Side-chain substitutions in a minibinder against a KTSC domain-containing protein

The target is a KTSC domain-containing protein from Hyphomicrobiales.

Target sequence: MSDAYVVQVSGLTAGIVVRDASAETFSFFAATHRFNALEGQQFAEPYAAERAARQLIARRDSLPGPELHHTS

Starting minibinder: MLYELLRRLEDFNNRLFETIQRKKREGASDEEVQRIFERAAREVEGIMREYGQEHLVTGILPEAEAKPSPDVKLYTLLKFSFVLIEDVENMINQ

This is the structural model for those sequences.
Amino acid sequence: MSDAYVVQVSGLTAGIVVRDASAETFSFFAATHRFNALEGQQFAEPYAAERAARQLIARRDSLPGPELHHTS
Amino acid sequence: MLYELLRRLEDFNNRLFETIQRKKREGASDEEVQRIFERAAREVEGIMREYGQEHLVTGILPEAEAKPSPDVKLYTLLKFSFVLIEDVENMINQ
Repeated sequence: MSDAYVVQVSGLTAGIVVRDASAETFSFFAATHRFNALEGQQFAEPYAAERAARQLIARRDSLPGPELHHTS
Repeated sequence: MLYELLRRLEDFNNRLFETIQRKKREGASDEEVQRIFERAAREVEGIMREYGQEHLVTGILPEAEAKPSPDVKLYTLLKFSFVLIEDVENMINQ
């Protein structure tokens, strides 16, 4: 079977990273809507995907109230 | 009803994950993985139909079937089972 790993951050399943036998990198499959920004991104290893997911959730969690529209 | 659906989906998701890990260890053939995918897809469709939520799977099951290999089909289905859980949780919390 292809190489695949579940990416979890803070008890939340961010996605699944999959590498076909012939591929050098893992493709990200977002498992929750909040991680859709990572969909289809390539990672050299599962840990890199985990870091990206943690960074994404950390930015969103810093403002748990109203969304920061002017920071985009 | 929606709480029971959620429990059914969580059980399905856990069993599918365990099956995938086991077949990965065993080195299952493409043919066996395809059969696992087909059975799992029918199961989740049946669960969703039983609770009147079939509309949540009408687009995602064909998308998973369209993937280029049995492995990717099965991993795509696993991904969708997580998304279905999130969708039902959101419905409960509306």

All structures and binding effects described here are computed predictions, and none has been measured.

1. Lys79Arg changes a basic residue in helix 4 of the starting design, which is the first parent (the best design so far). This parent has no reliable placement on the target, so Lys79 has no assignable contacts. The variant ranks lower. It too lacks a dependable pose, leaving the result without a structural explanation.

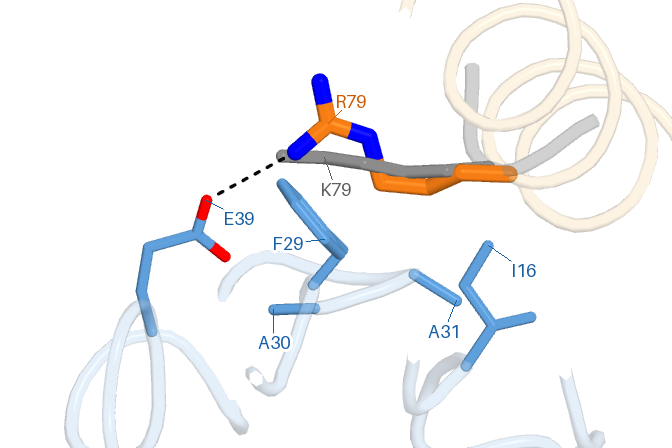
Lys79Arg with target Ile16, Phe29, Ala30, Ala31 and Glu39, showing the old side chain in gray, the new one in orange and target residues in blue. Throughout, dashed lines are the polar contacts of just the one model drawn; the text goes by what most predictions agree on, which may be fewer bonds.

2. Leu78Arg and Phe82Gln replace two hydrophobic residues of helix 4, neither with known target partners. The predicted effect is negative. The pose remains uncertain, and although the loss of nonpolar surface may matter, neither substitution can be blamed separately.

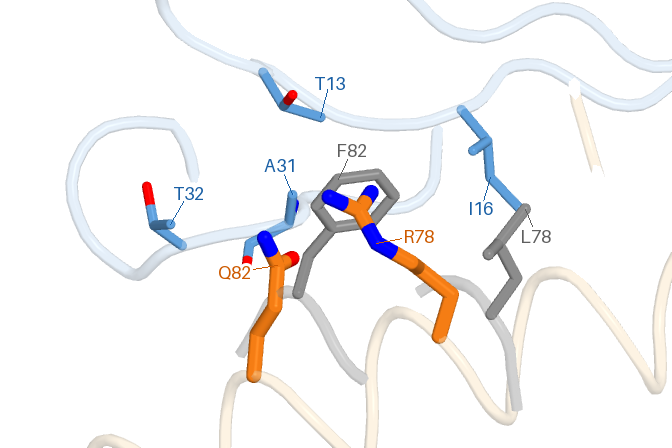
Leu78Arg and Phe82Gln with target Thr13, Ile16, Ala31 and Thr32.

3. Lys24Trp puts a large aromatic ring in place of a helix 1 lysine whose contacts are undefined. This variant scores below the parent. Neither model settles on a binding mode, so the cause is unclear.

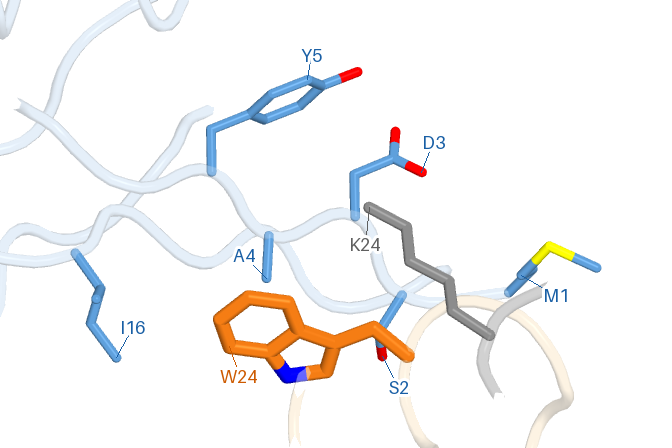
Lys24Trp with target Met1 to Tyr5 and Ile16.

4. Ile20Tyr adds an aromatic ring to helix 1, while Tyr75Gln removes one from helix 4. The parent offers no trustworthy contacts for either position. The pair ranks worse, and with the binder still unplaced, no particular interaction accounts for the decline.

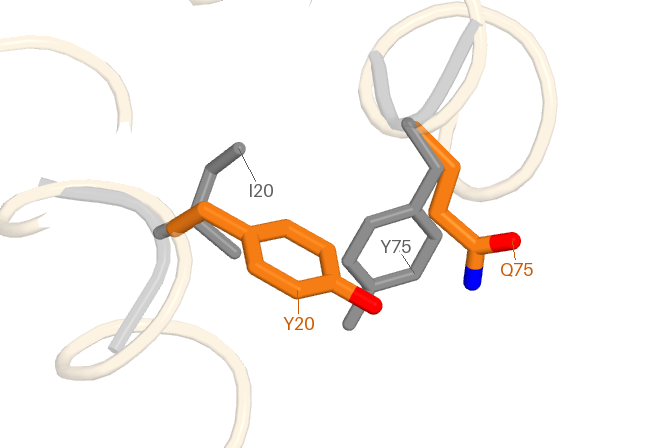
Ile20Tyr and Tyr75Gln, with the parent superposed on the variant's pose and no target residue near enough to draw.

5. Leu74Ser and Tyr75Ile shrink neighbouring side chains in helix 4, whose partners are likewise unknown. Their combined predicted effect is negative. No reliable pose emerges to explain it, and the starting design remains the parent.

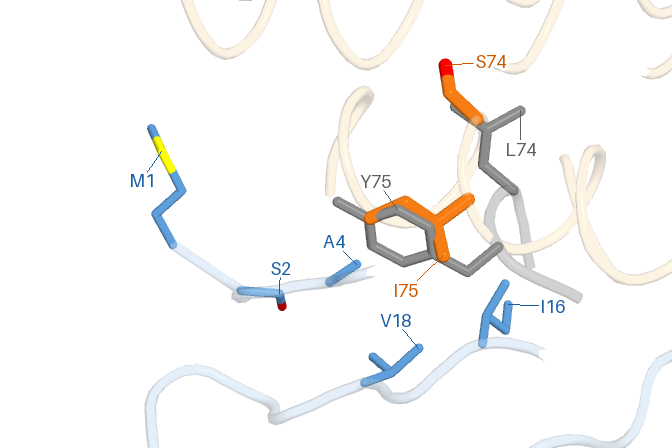
Leu74Ser and Tyr75Ile with target Met1, Ser2, Ala4, Ile16 and Val18.

6. Lys23Ala in helix 1 and Thr76Tyr in helix 4 replace two polar residues with no established contacts. The variant ranks far higher and becomes the parent. The binder now has a defined pose, in which Tyr76 rests against Phe29 on a target strand and Ala23 only grazes target Met1. Packing between the two aromatic rings plausibly anchors helix 4, although neither substitution is tested alone and the gain belongs to the pair.

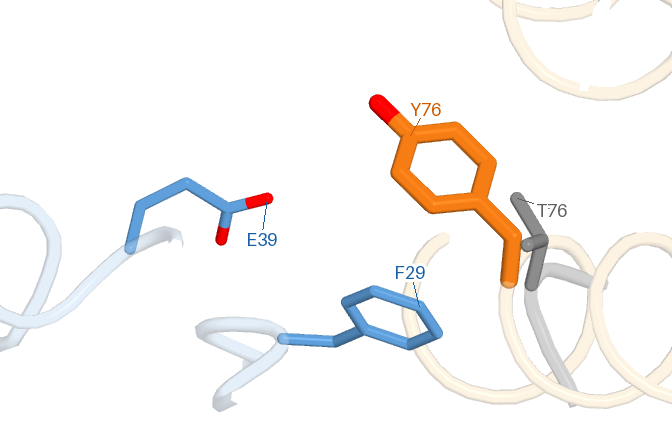
Thr76Tyr with target Phe29 and Glu39.

7. Lys79Ala truncates a helix 4 lysine that, in the new parent, lies against target Ile16 and Phe29, hydrogen-bonds to the Ala30 backbone and forms a salt bridge with Glu39. The modelled interface improves, and the substitution is carried forward. Ala79 makes only light contact with target Val6, Thr13, Gly15, Ile16 and Ala31, and the binder repositions. Its Lys67 and Pro68 now meet target Phe29, while Tyr76 moves from Phe29 to Ala31. Binder Tyr75 and Leu78 lose target Val18 and Ile16, respectively. A small side chain may let the helix settle against this largely nonpolar patch, outweighing the lost polar bonds.

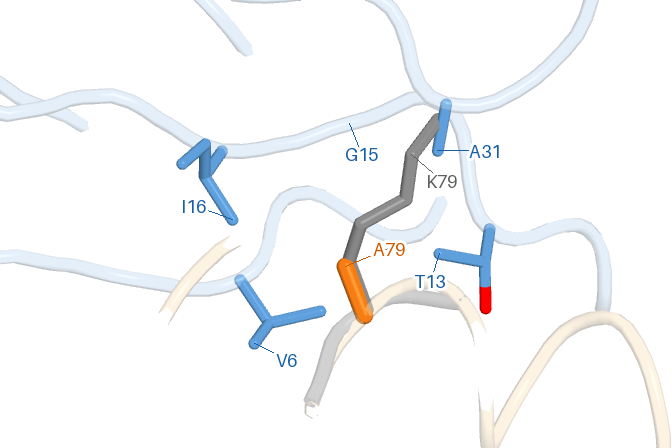
Lys79Ala with target Val6, Thr13, Gly15, Ile16 and Ala31, the parent superposed on the variant's pose.

8. Tyr75Asp replaces a helix 4 tyrosine that contacts target Met1, Ser2, Ala4 and Ile16 and hydrogen-bonds to the Ser2 backbone. The variant scores far below the parent. The binder can no longer be placed with confidence. A short carboxylate is probably a poor replacement for a ring that spans the target's amino terminus and the nonpolar strand residues beside it.

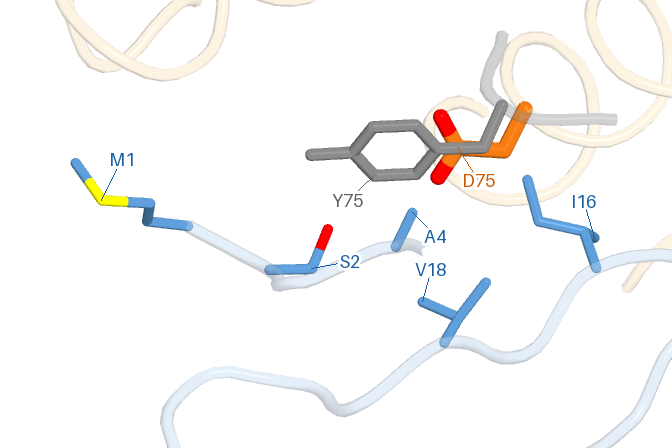
Tyr75Asp with target Met1, Ser2, Ala4, Ile16 and Val18.

9. Ala79Glu introduces a longer, acidic side chain where alanine brushes target Val6, Thr13, Gly15, Ile16 and Ala31. The predicted effect is strongly negative. Glu79 presses against Gly15, Ile16 and Ala31 and hydrogen-bonds to the backbones of the latter two. Binder Lys24 gains a salt bridge with target Asp3, but Tyr76 loses target Ala31 and Leu78 loses target Val6. The cost of burying a charge probably exceeds the value of the new bonds. Alanine thus outranks both lysine and glutamate here, even though each makes closer contact with the target.

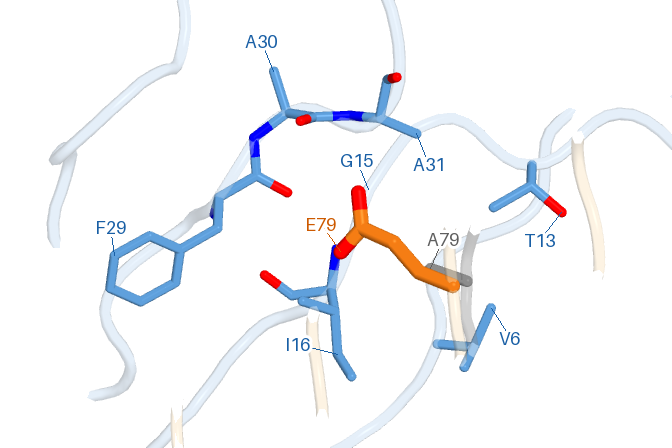
Ala79Glu with target Val6, Thr13, Gly15, Ile16 and Phe29 to Ala31.

10. Tyr75Thr and Glu86Asp alter well-separated sites on helix 4. Tyr75 covers target Met1, Ser2, Ala4 and Ile16, while Glu86 lies against target Leu12 and Thr13 and hydrogen-bonds to both the backbone and side chain of Thr13. The modelled interface deteriorates sharply. Thr75 retains only Ala4 and Ile16, and Asp86 scarcely reaches Gly11, Leu12 and Thr13, although binder Tyr76 picks up target Ile16. Both replacements appear too short to preserve the original contacts, but this variant cannot apportion the loss.

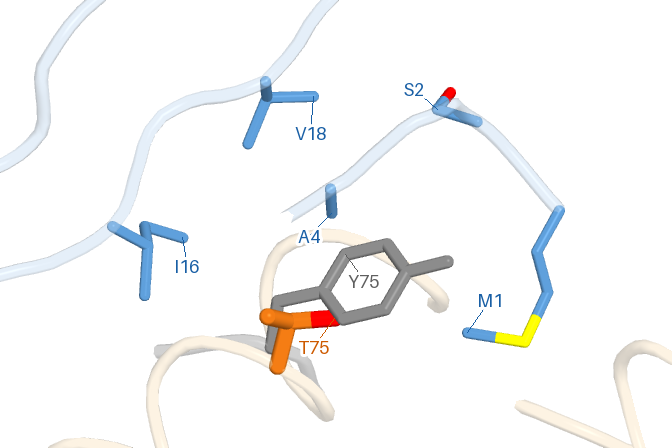
Tyr75Thr with target Met1, Ser2, Ala4, Ile16 and Val18.

11. Val83His and Glu86Ser change successive turns of helix 4, where Val83 touches target Thr13 and Thr32, and Glu86 contacts Leu12 and bonds to Thr13. The variant ranks far worse. In a shifted pose, His83 meets target Ala31, Thr32 and His33, with a hydrogen bond to Asn36 and a backbone-to-backbone bond with Ala31, while Ser86 touches Thr32. Binder Tyr75, Tyr76 and Leu78 regain target Val18, Phe29 and Ile16, respectively, but Pro68 leaves Phe29, Val72 leaves Val18, and Tyr75 loses its bond to Ser2. The new contacts apparently fail to compensate for those surrendered, including the bonds to Thr13.

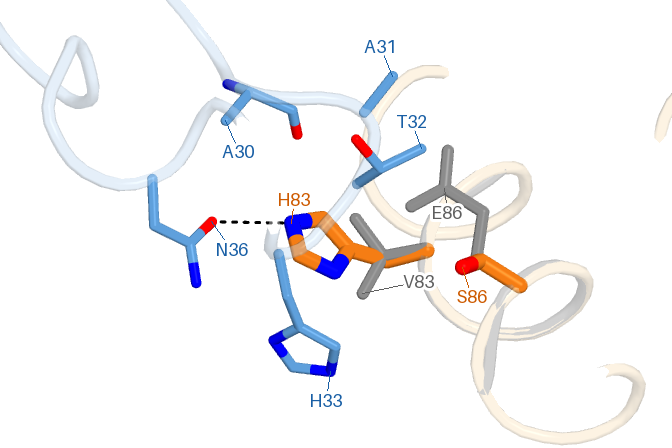
Val83His and Glu86Ser with target Ala30 to His33 and Asn36, the parent superposed on the variant's pose.

12. Tyr75Glu places a flexible acid where the tyrosine lies across target Met1, Ser2, Ala4 and Ile16. The variant ranks lower than the parent. Glu75 keeps contact with Ala4 and Ile16 but gives up Met1 and Ser2, including the backbone hydrogen bond. Its extra methylene may explain why it fares less badly than aspartate, though neither acid supplies the broad surface of the ring.

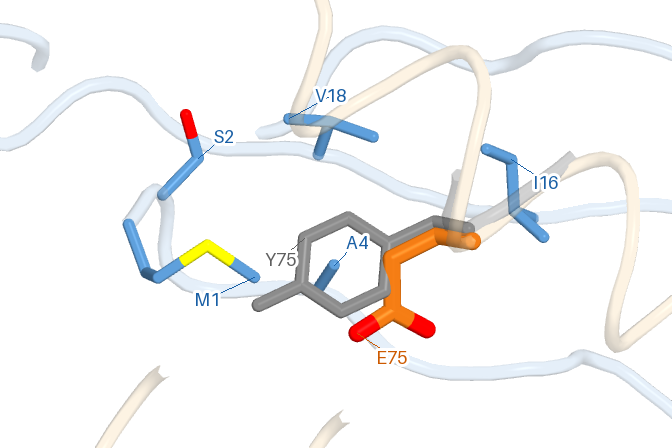
Tyr75Glu with target Met1, Ser2, Ala4, Ile16 and Val18.

13. Glu86Asp, now alone, shortens the side chain that contacts target Leu12 and hydrogen-bonds to Thr13. The predicted effect is large and negative. Asp86 merely skims Gly11, Leu12 and Thr13, and the hydrogen bonds disappear. Because the charge is unchanged, reach is the likely requirement in this pose. This substitution could by itself account for a large decline in variant 10, so the cost of Tyr75Thr remains uncertain.

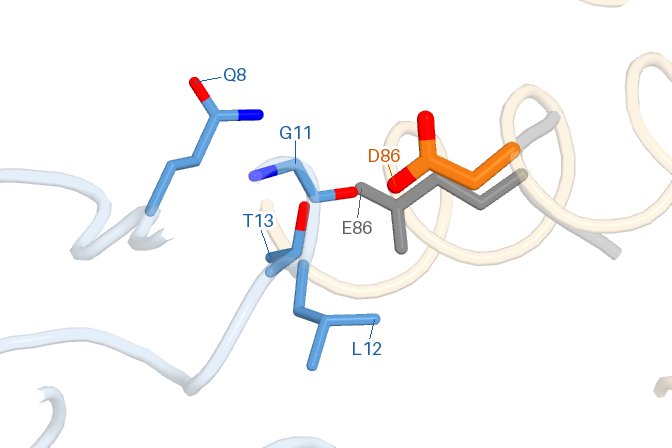
Glu86Asp with target Gln8, Gly11, Leu12 and Thr13.

14. Lys24Glu reverses the charge of a helix 1 residue that leans on target Met1. The ranking is essentially unchanged, and the parent is retained. Glu24 touches Met1 as the lysine does, suggesting that this contact depends on the aliphatic stem common to both side chains more than on charge.

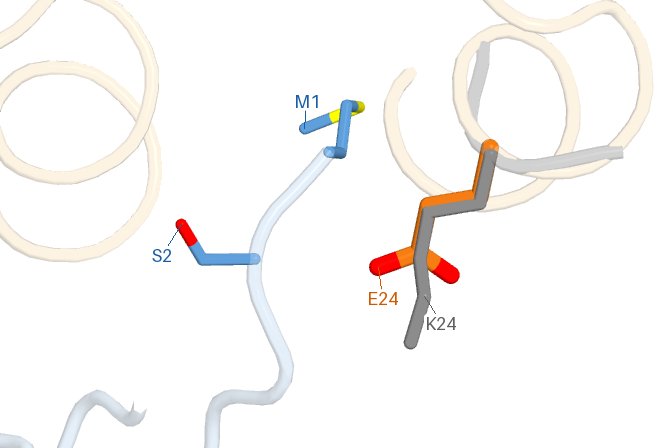
Lys24Glu with target Met1 and Ser2.

15. Phe82Asn exchanges a helix 4 ring in contact with target Val6 and Thr13 for a small amide. The variant scores about level with the parent and is not carried forward. The binder shifts, bringing Asn82 against target Ala31. Binder Ser69 and Val72 engage target Asp20, and Tyr75 gains Val18 while losing its bond to Ser2. Binder Val33 and Pro68 part from target Met1 and Phe29, respectively. These gains and losses may roughly cancel, leaving the ring dispensable in this parent.

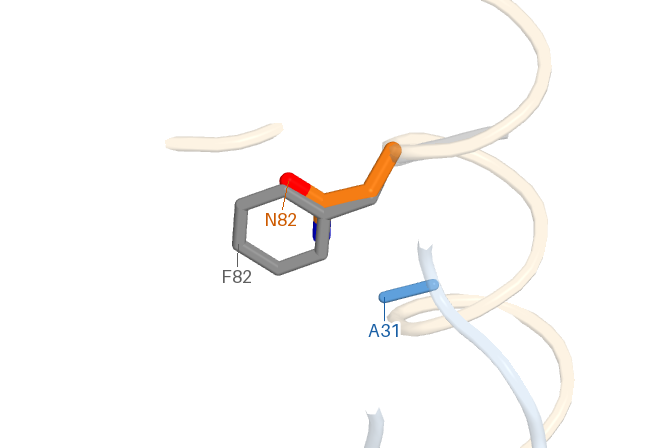
Phe82Asn with target Ala31, the parent superposed on the variant's pose.

16. Glu86Ser puts a small hydroxyl side chain in place of the glutamate that touches target Leu12 and bonds to Thr13. The modelled interface deteriorates greatly. Ser86 has only a marginal contact with target Gly11, while binder Lys67 loses target Phe29 and Tyr76 loses Ala31. Like aspartate, serine seems too short to bond to Thr13 from this pose. The decline in variant 11 therefore need not reflect any penalty from His83.

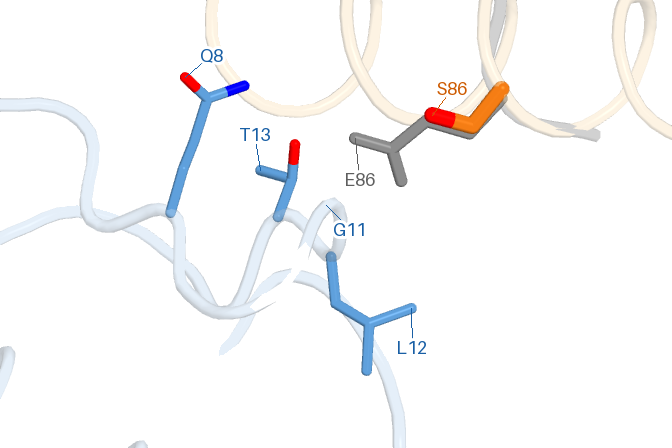
Glu86Ser with target Gln8, Gly11, Leu12 and Thr13.

17. Phe80Lys introduces a positive charge at a helix 4 position where phenylalanine has no persistent contact with the target. The variant scores far above the parent and replaces it. Lys80 hydrogen-bonds to the backbone of target Ala30 and forms a salt bridge with Glu39. As the pose adjusts, binder Ser69 bonds to target Asp20, Val72 rests against the same residue, and Tyr75 reaches Val18. The contacts of Pro68 with Phe29 and Tyr76 with Ala31 are lost, as is the bond from Tyr75 to Ser2. Lys80 takes up the polar partners once held by Lys79, so the likely advantage is that the binder recovers these bonds while keeping position 79 small.

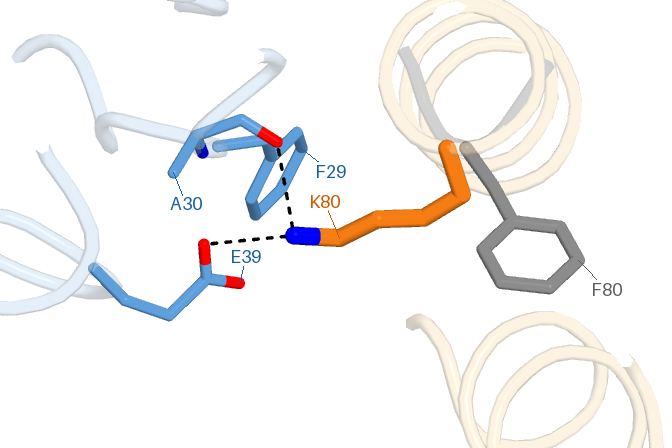
Phe80Lys with target Phe29, Ala30 and Glu39, the parent superposed on the variant's pose.

18. Asp71Ser and Glu86Asp shorten two acidic residues of helix 4. Asp71 contacts target Met1 and Ser2 and hydrogen-bonds to the backbone and side chain of Ser2. In this parent, Glu86 lies against target Thr32 and His33 and bonds to the His33 backbone. The predicted effect is roughly neutral, and the parent stands. Ser71 preserves the contacts of aspartate, whereas Asp86 only brushes Thr32 and His33. Length at position 86 may matter less now that it faces a different part of the target, although a compensating benefit from Ser71 cannot be excluded.

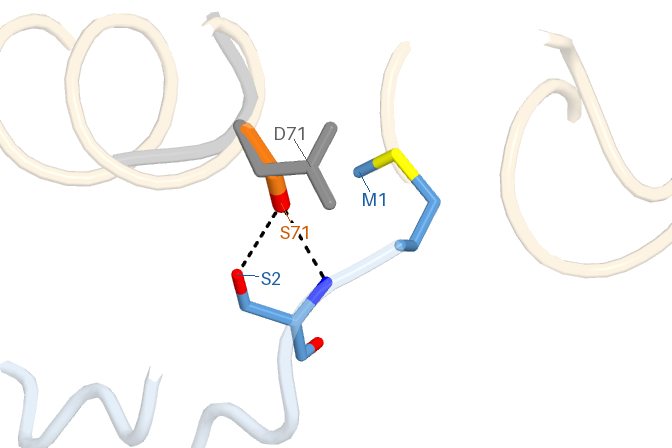
Asp71Ser with target Met1 and Ser2.

The best design overall is variant 17, which carries Lys23Ala, Thr76Tyr, Lys79Ala and Phe80Lys. It ranks far higher than the starting design and has a confidently predicted interface.

Final sequence: MLYELLRRLEDFNNRLFETIQRAKREGASDEEVQRIFERAAREVEGIMREYGQEHLVTGILPEAEAKPSPDVKLYYLLAKSFVLIEDVENMINQ

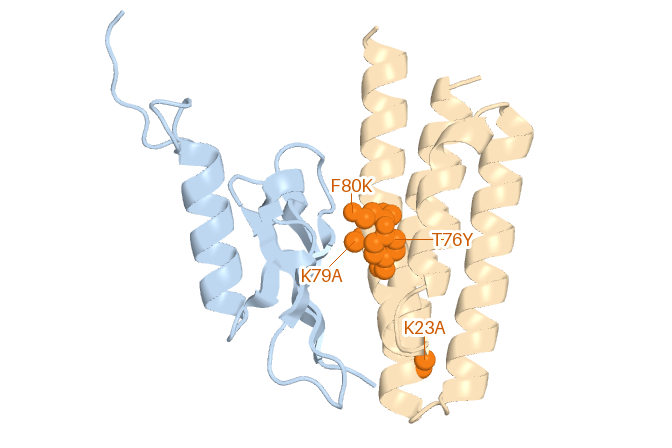
The whole final complex, with the target in pale blue, the binder in pale orange and the side chains that differ from the start as orange spheres.

Against this target, the predictions favor a binder that lays helix 4 across the nonpolar strand residues and makes polar bonds around them. Tyrosine suits position 75, where it covers target Met1, Ala4 and Val18. Tyrosine also fits at 76, against target Phe29, although its benefit is seen only together with Lys23Ala. The clearest preference is for a small, uncharged residue at 79, over target Ile16 and Phe29, followed by a lysine at 80 that reaches Glu39 and the Ala30 backbone. Binder Val72, Leu78, Phe82 and Val83 extend the packing surface, though asparagine is tolerated at 82 in an earlier parent.

At the margins, the favored model uses polar side chains to hydrogen-bond to target loops: Ser69 to Asp20, Asp71 to Ser2, and Glu86 and Asp87 to His33. Glutamate is the safer choice at 86, since shorter residues are very costly when that position faces Thr13, while position 24 accepts either charge. The predictions argue against acids at 75 and long charged side chains at 79, even where the latter add hydrogen bonds.